# Fitting a minibinder to a DUF1795 protein

The surface this binder covered in the models was a stretch of β-sheet, bordered by a helix and several loops, on a DUF1795 domain-containing protein from Enterobacteriaceae. The binder was a 75-residue miniprotein.

Target sequence: MTKNTRLNFSEGSIAMPEGFSDHTVNMLVLGGPENSLINLSITRAQLKPGETLSGYVDQQLKILKQRLKEHRVLKRETARLGSGEQAIEGEQIAATHKQGGIVWQYQAAFQVNVDGLVLIFTLTSKQKPDAGQIQSWSDWLSSFVTRDI

Starting binder: SRMEEEMNKLLEKYKDDPEKVEELKELKELFAENDFDIEVEIKDGKIIINGYGPPDKKWLLASLVSVLRSVLMRQ

Backbone model:
Amino acid sequence: MTKNTRLNFSEGSIAMPEGFSDHTVNMLVLGGPENSLINLSITRAQLKPGETLSGYVDQQLKILKQRLKEHRVLKRETARLGSGEQAIEGEQIAATHKQGGIVWQYQAAFQVNVDGLVLIFTLTSKQKPDAGQIQSWSDWLSSFVTRDI
Amino acid sequence: SRMEEEMNKLLEKYKDDPEKVEELKELKELFAENDFDIEVEIKDGKIIINGYGPPDKKWLLASLVSVLRSVLMRQ
Repeated sequence: MTKNTRLNFSEGSIAMPEGFSDHTVNMLVLGGPENSLINLSITRAQLKPGETLSGYVDQQLKILKQRLKEHRVLKRETARLGSGEQAIEGEQIAATHKQGGIVWQYQAAFQVNVDGLVLIFTLTSKQKPDAGQIQSWSDWLSSFVTRDI
Repeated sequence: SRMEEEMNKLLEKYKDDPEKVEELKELKELFAENDFDIEVEIKDGKIIINGYGPPDKKWLLASLVSVLRSVLMRQ
């Protein structure tokens, strides 16, 4: 029998049926529709056996450069998810590409368990994020807390 | 396909906005080229987008879904 795995919501949890995977996407927007300069999202990915986070990011960047028009990596750096001793180190990419105009994206990836589950946090804007918005992004990442010990 | 139906609905909805039409056409092509599927729900000012695709393209999927949301949120 499978382990007792649960899908969690803000309102509670429900048993995860066997063979199903959680493809939940969380979408956050800054301001209302009139001031929708930045959106934030969280997506899930899975490392292959033996794959490092750095190798995963390398492969994903190759795919982005193949598929996105005029994709340019502005910076690749270490990033942190959460705070204190329990913070998780990962990698952040600041990049642009063309999609009707310049699109600015910050994407930060973190391996959050020993089984290779990766959380990918994405900031998207049609304008270059300013220092305050980048600080808010960093603050958001630092607010991460695991549900269990 | 579901993706093509969803994108065609968006193209019709925004047909009088040339900038959005161009962006949506480019996204539709990218979704098709990469075997991505999407679901879009716009209700009471809320935009819910679910994306699905090959396991090895999750970063690209995340990027493109976020771009689609940005296009739809823009006034």

Every structure here, like every gain, loss and tie, is a computational estimate rather than a measurement.

At the start, the binder's helix 3 lay across the sheet, with its W59 nestled among target residues including Y56, V57, I93 and I120. Its helix 2 ran past the target's R67 and Q99. Each round mutated the best design so far and was compared with it.

## Along the binder's helices

In round 1, S66E and Q75M, taken together, appeared to disfavor binding in the model. Binder S66 had hydrogen-bonded to target N39 and S41 and sat against T124, while binder Q75 only grazed target E34. The variant could not be placed reliably. A long, charged glutamate may not fit so close to the sheet, but the two mutations were not separated.

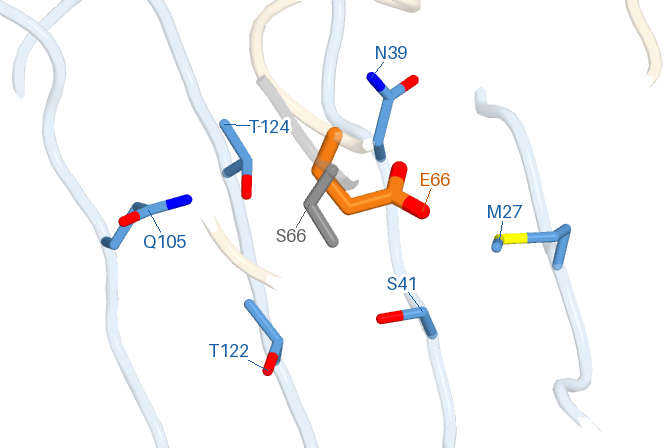
S66E near target N39, S41 and T124, with the old side chain gray, the new one orange and target residues blue. Only one of the repeated predictions is pictured each time, with dashes for its possible hydrogen bonds; a bond that most other predictions lack is treated as absent in the text.

For round 2, the model suggested that L27V with K57S greatly hindered recognition of the target. Binder L27 had rested on target Q99, and binder K57 had sat near the like-charged target R67. Removing that repulsion sounds helpful, but the pair gave no dependable complex, so the cause remained unclear.

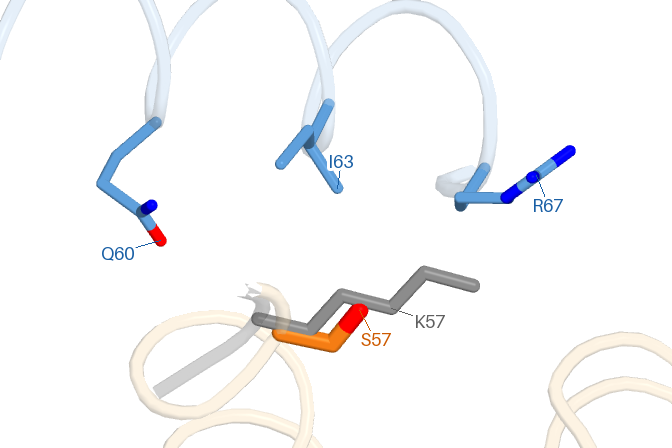
K57S with target Q60, I63 and R67.

The thing to know about R69H, in round 3, is that it strengthened the predicted interaction. The arginine had lain against target M27 and N39, whereas the histidine met M27 and V29. A compact, mostly neutral ring plausibly suited this greasy loop better than a long cation. R69H was carried forward.

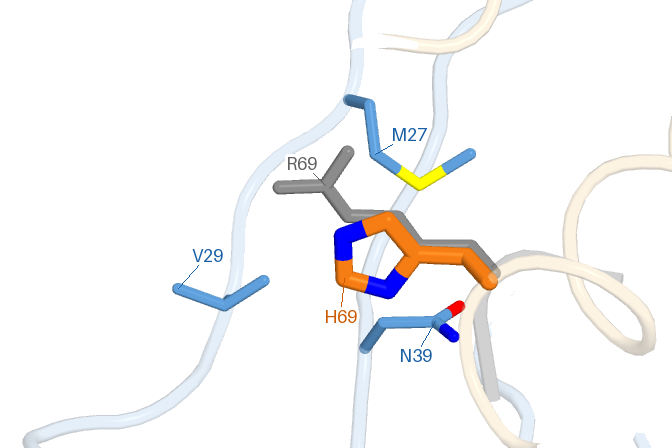
R69H beside target M27, V29 and N39.

## The face of helix 3

Scoring V67T in round 4 suggested poorer binding. Like the valine, the threonine leaned on target Q99, and it added a hydrogen bond to target Q105. Binder E23 also settled against Q99. These contacts did not explain the loss, a reminder that an extra hydrogen bond need not pay off.

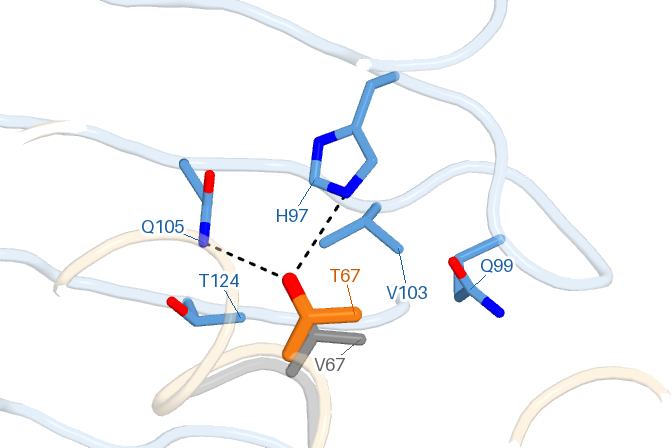
V67T among target H97, Q99, V103 and Q105.

In round 5, the predicted affinity with V67W fell far behind that of the best design so far. The valine had fitted against target Q99, but with tryptophan no trustworthy pose emerged. The site probably lacked room for an indole.

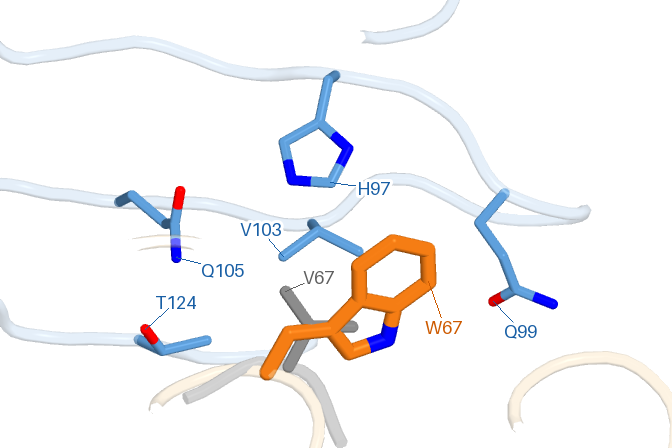
V67W with target H97, Q99, V103 and Q105.

Taken as a pair, round 6's L64F and S66F appeared to disfavor binding strongly in the model. Binder L64 had touched target L68, and binder S66 had hydrogen-bonded to target N39 and S41. The resulting placement was too uncertain to read. Either ring could have caused crowding, though this again paired a larger residue at binder position 66 with a loss.

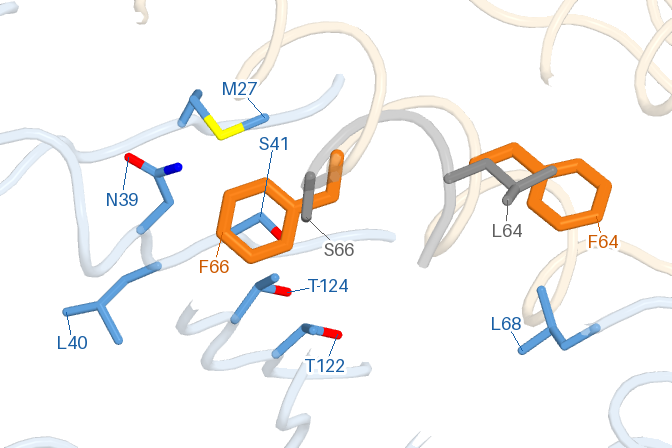
L64F and S66F with target N39, S41, L68 and T124.

The model suggested that L60K, in round 7, severely hindered recognition. Binder L60 had been tucked against target I63, L64, R67 and L68, and the lysine variant found no convincing pose. Most likely it put a charge into a hydrophobic patch, next to an arginine that would repel it.

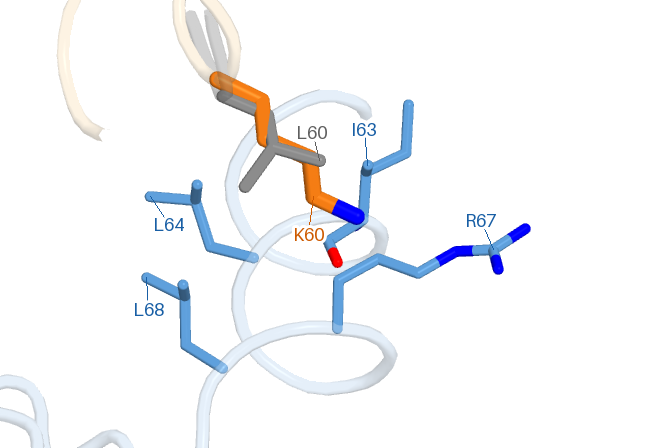
L60K laid onto the earlier design's pose, with target I63, L64, R67 and L68.

## The sheet and its flanking loops

Round 8 combined N34L and H69A, which left the predicted interaction about where it was. Binder L34 kept contact with target R67 but lost the asparagine's hydrogen bond. The alanine gave up target M27 and V29 and only brushed N39. Meanwhile, binder E33 formed a salt bridge with target R67, and binder S63 gained a hydrogen bond to target Q107, perhaps compensating. Neither mutation was kept.

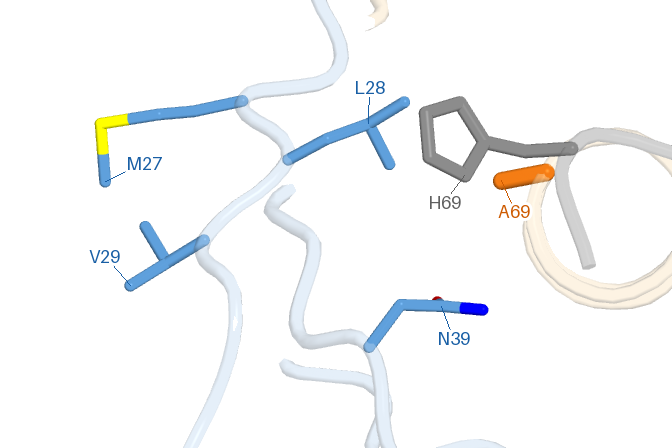
H69A near target M27, V29 and N39.

Scoring E23D with S66G in round 9 suggested much better binding. The aspartate kept the backbone hydrogen bond to target Q99 and sat against that residue, but lost the salt bridge to target K126. The glycine retained the backbone hydrogen bond to target N39 while giving up the bond to S41.

Farther along, binder K58 gained contact with target T43 and a hydrogen bond to the R44 backbone. Binder W59 lost touch with target L64 and switched to a backbone hydrogen bond with Q107. Glycine usually costs helix stability, but here it may have let the helix settle against the sheet, which would fit the losses in rounds with larger residues there. Neither mutation was isolated, and both were carried forward.

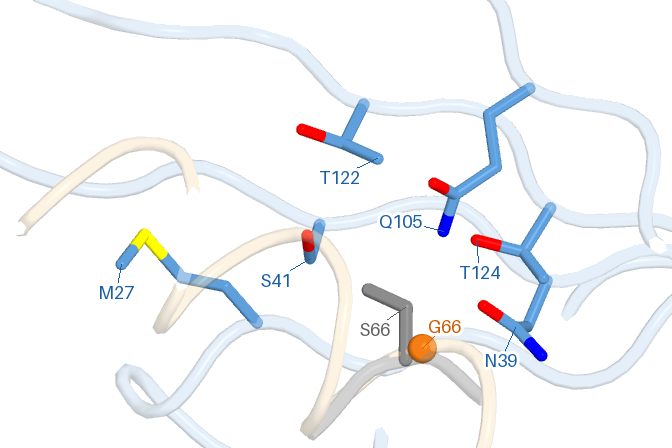
S66G facing target N39, S41, T122 and T124.

With N50H in round 10, the predicted affinity roughly matched that of the best design so far. On the binder's strand 2, the asparagine had skimmed target N26, and the histidine just reached V25. Binder K58 picked up target H23 and binder W59 regained target L64, without evident benefit. The position looked peripheral, and N50 stayed.

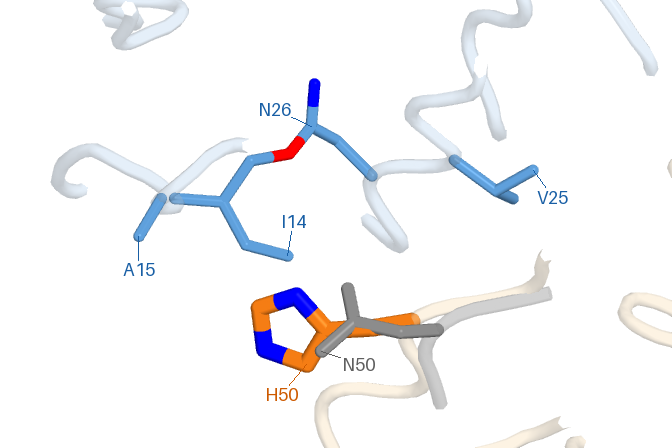
N50H near target V25 and N26.

Taken together, I48T and V67T appeared to favor binding in round 11's model. Binder I48 had rested on target H23, whereas T48 made no lasting contact. Binder T67 lost the valine's contact with target V103, kept Q99 and hydrogen-bonded to H97. Binder D23 traded its backbone bond to target Q99 for a side-chain one and reached the G100 backbone, while binder W59 recovered target L64 but lost its backbone bond to Q107.

V67T alone had lost in round 4, when it bonded to target Q105 instead. The difference could reflect I48T or the changes adopted in round 9, so threonine's value seemed to depend on context. Both mutations were kept.

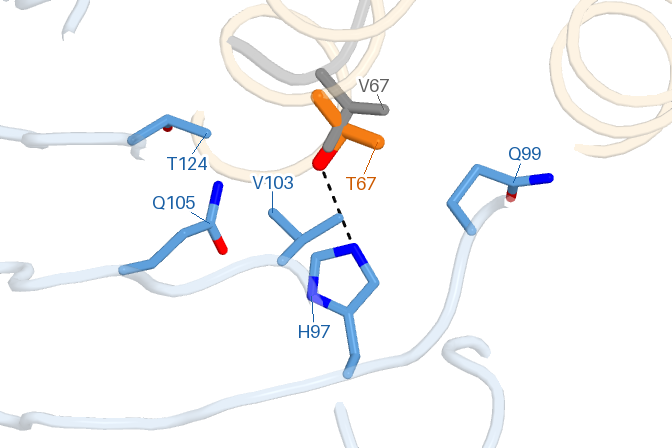
V67T with target H97, Q99, V103 and Q105.

The model suggested that round 12's L61F hindered recognition. The leucine had made no persistent target contact, while the phenylalanine reached target V25 and T43. Binder Y52 also met target H23, but binder K58 lost its hydrogen bond to the target's R44 backbone. The ring may have disturbed how the helix was seated. L61 stayed.

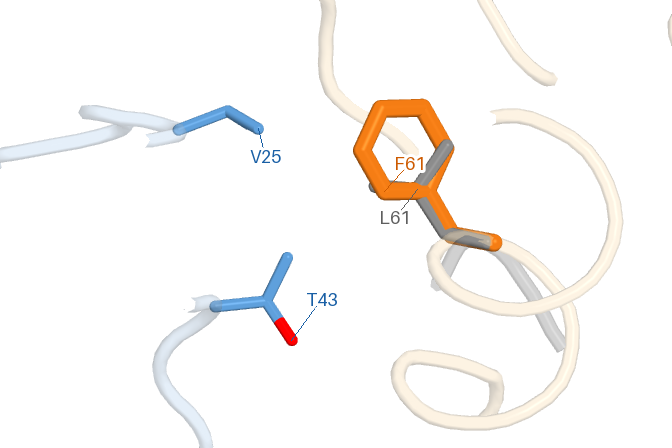
L61F beside target V25 and T43.

## Around the rim of the interface

The point about L27E, in round 13, is that it weakened the predicted interaction. The glutamate still lay against target Q99 and now hydrogen-bonded to it. However, binder D23 and E26 both lost their hydrogen bonds to Q99, and D23 also let go of the target's G100 backbone. Another acid here seemingly competed with its neighbors, whereas leucine had supported the glutamine without disrupting them.

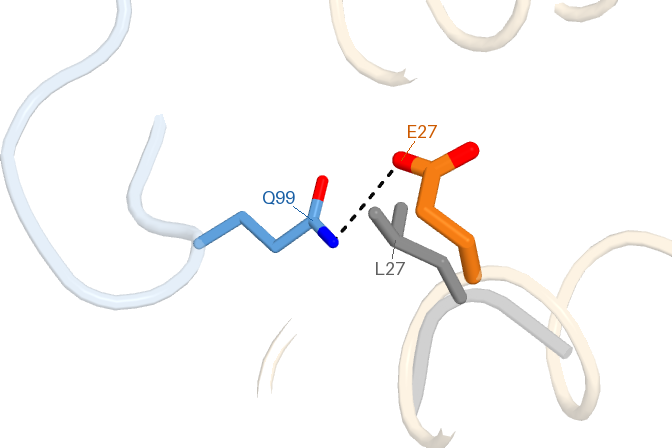
L27E next to target Q99.

Scoring H69Y in round 14 suggested essentially unchanged binding. By then, the histidine touched target L28 and N39 and hydrogen-bonded to N39. Tyrosine lost that bond and lay against V29 and N39, while binder V65 met target M27. Since alanine had also been tolerated alongside N34L, round 3's gain may have come mostly from removing arginine. H69 stayed.

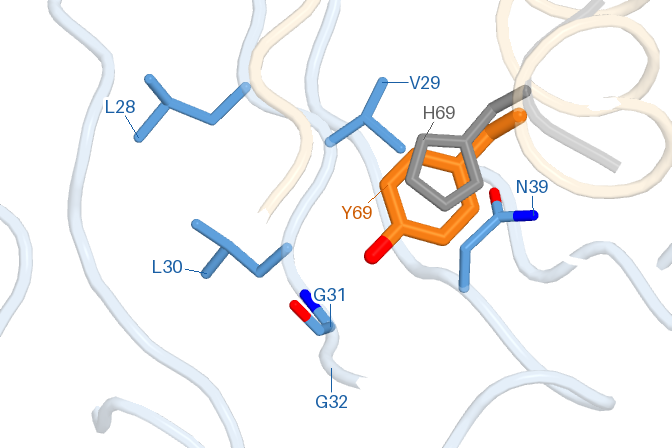
H69Y with target L28, V29 and N39.

In round 15, the predicted affinity with K57R and A62T trailed that of the best design so far. Binder R57 remained near the like-charged target R67. Binder T62 kept the alanine's contact with target T43 and added hydrogen bonds to S41 and T122. Extra bulk against the sheet, or the larger cation, may have outweighed those bonds. Neither mutation was retained.

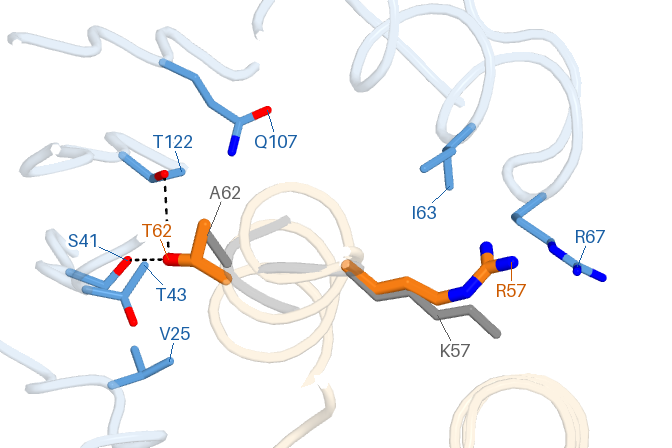
A62T and K57R with target S41, T43, R67 and T122.

Taken jointly, round 16's L30I and L64E appeared to disfavor binding in the model. Binder position 30 went from grazing target R67 and Q99 to grazing Q99 alone. Binder E64 pressed against target L68, which the leucine had only brushed, and binder N34 lost its hydrogen bond to target R67. A carboxylate against a leucine is a plausible cost, though L30I could have contributed.

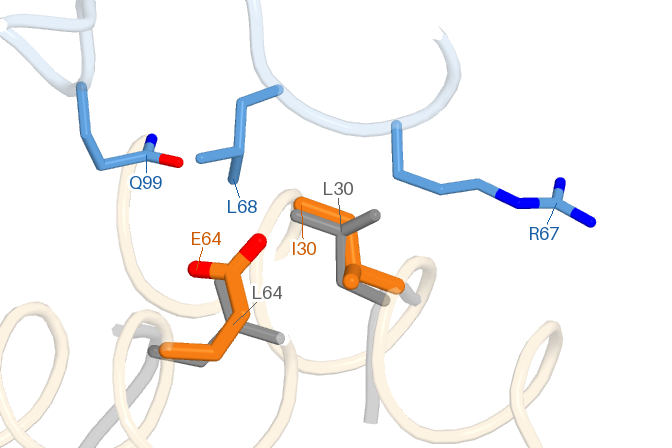
L64E and L30I with target R67, L68 and Q99.

For round 17, the model suggested that L30I with N50P greatly hindered recognition. Binder I30 kept only a faint contact with target R67, and binder P50 lost the asparagine's light touch on target V25. Such marginal contacts hardly explained the drop. Proline may have distorted the binder's strand, but L30I was never tried alone.

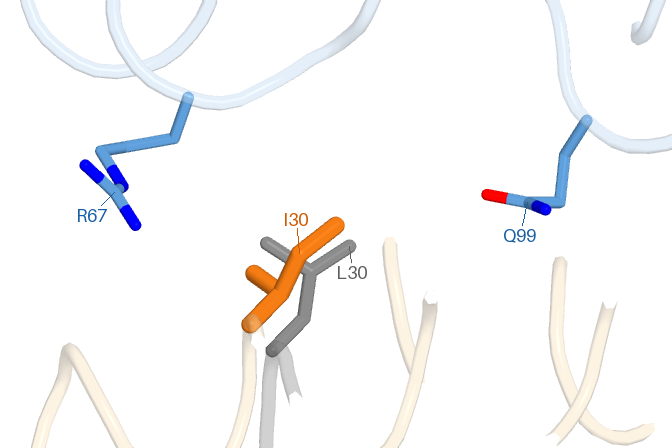
L30I near target R67 and Q99.

## The whole interface

The best design overall came from round 11 and carried E23D, I48T, S66G, V67T and R69H. It was predicted to bind far better than the start, with a confidently modelled interface.

Final binder: SRMEEEMNKLLEKYKDDPEKVEDLKELKELFAENDFDIEVEIKDGKITINGYGPPDKKWLLASLVGTLHSVLMRQ

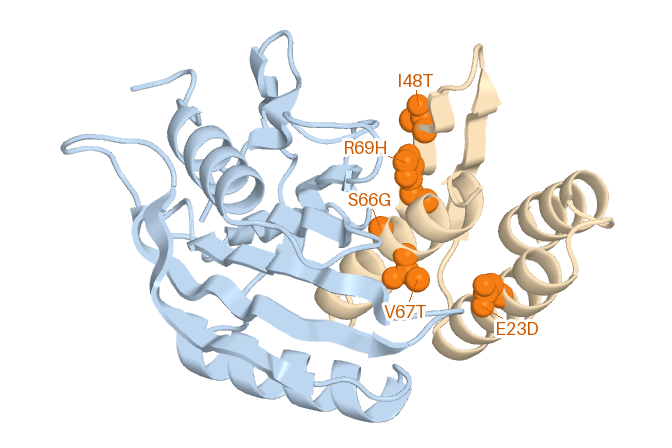
The final complex, with the target pale blue, the binder pale orange and side chains that differ from the start as orange spheres.

The predictions favor a hydrophobic anchor at the start of the binder's helix 3, with L60 against the target's helix and W59 between that helix and the sheet. W59 was never mutated, so its importance is inferred from contacts. Along the sheet, they favor small binder residues: A62, S63 bonded to target Q105 and Q107, and G66. Binder position 67 suits a compact valine or threonine, depending on context, and position 69 accepts several mostly neutral side chains. On helix 2, they favor D23 and E26 hydrogen-bonding to target Q99, with L27 alongside.

They argue against charge at binder positions 27 and 60, arginine at 69, and large rings at 61 and 67. From paired mutations only, they also caution against bulk at 62 and 66, an acid at 64, isoleucine at 30 and proline at 50. On this surface, the predictions favor a close fit over added hydrogen bonds.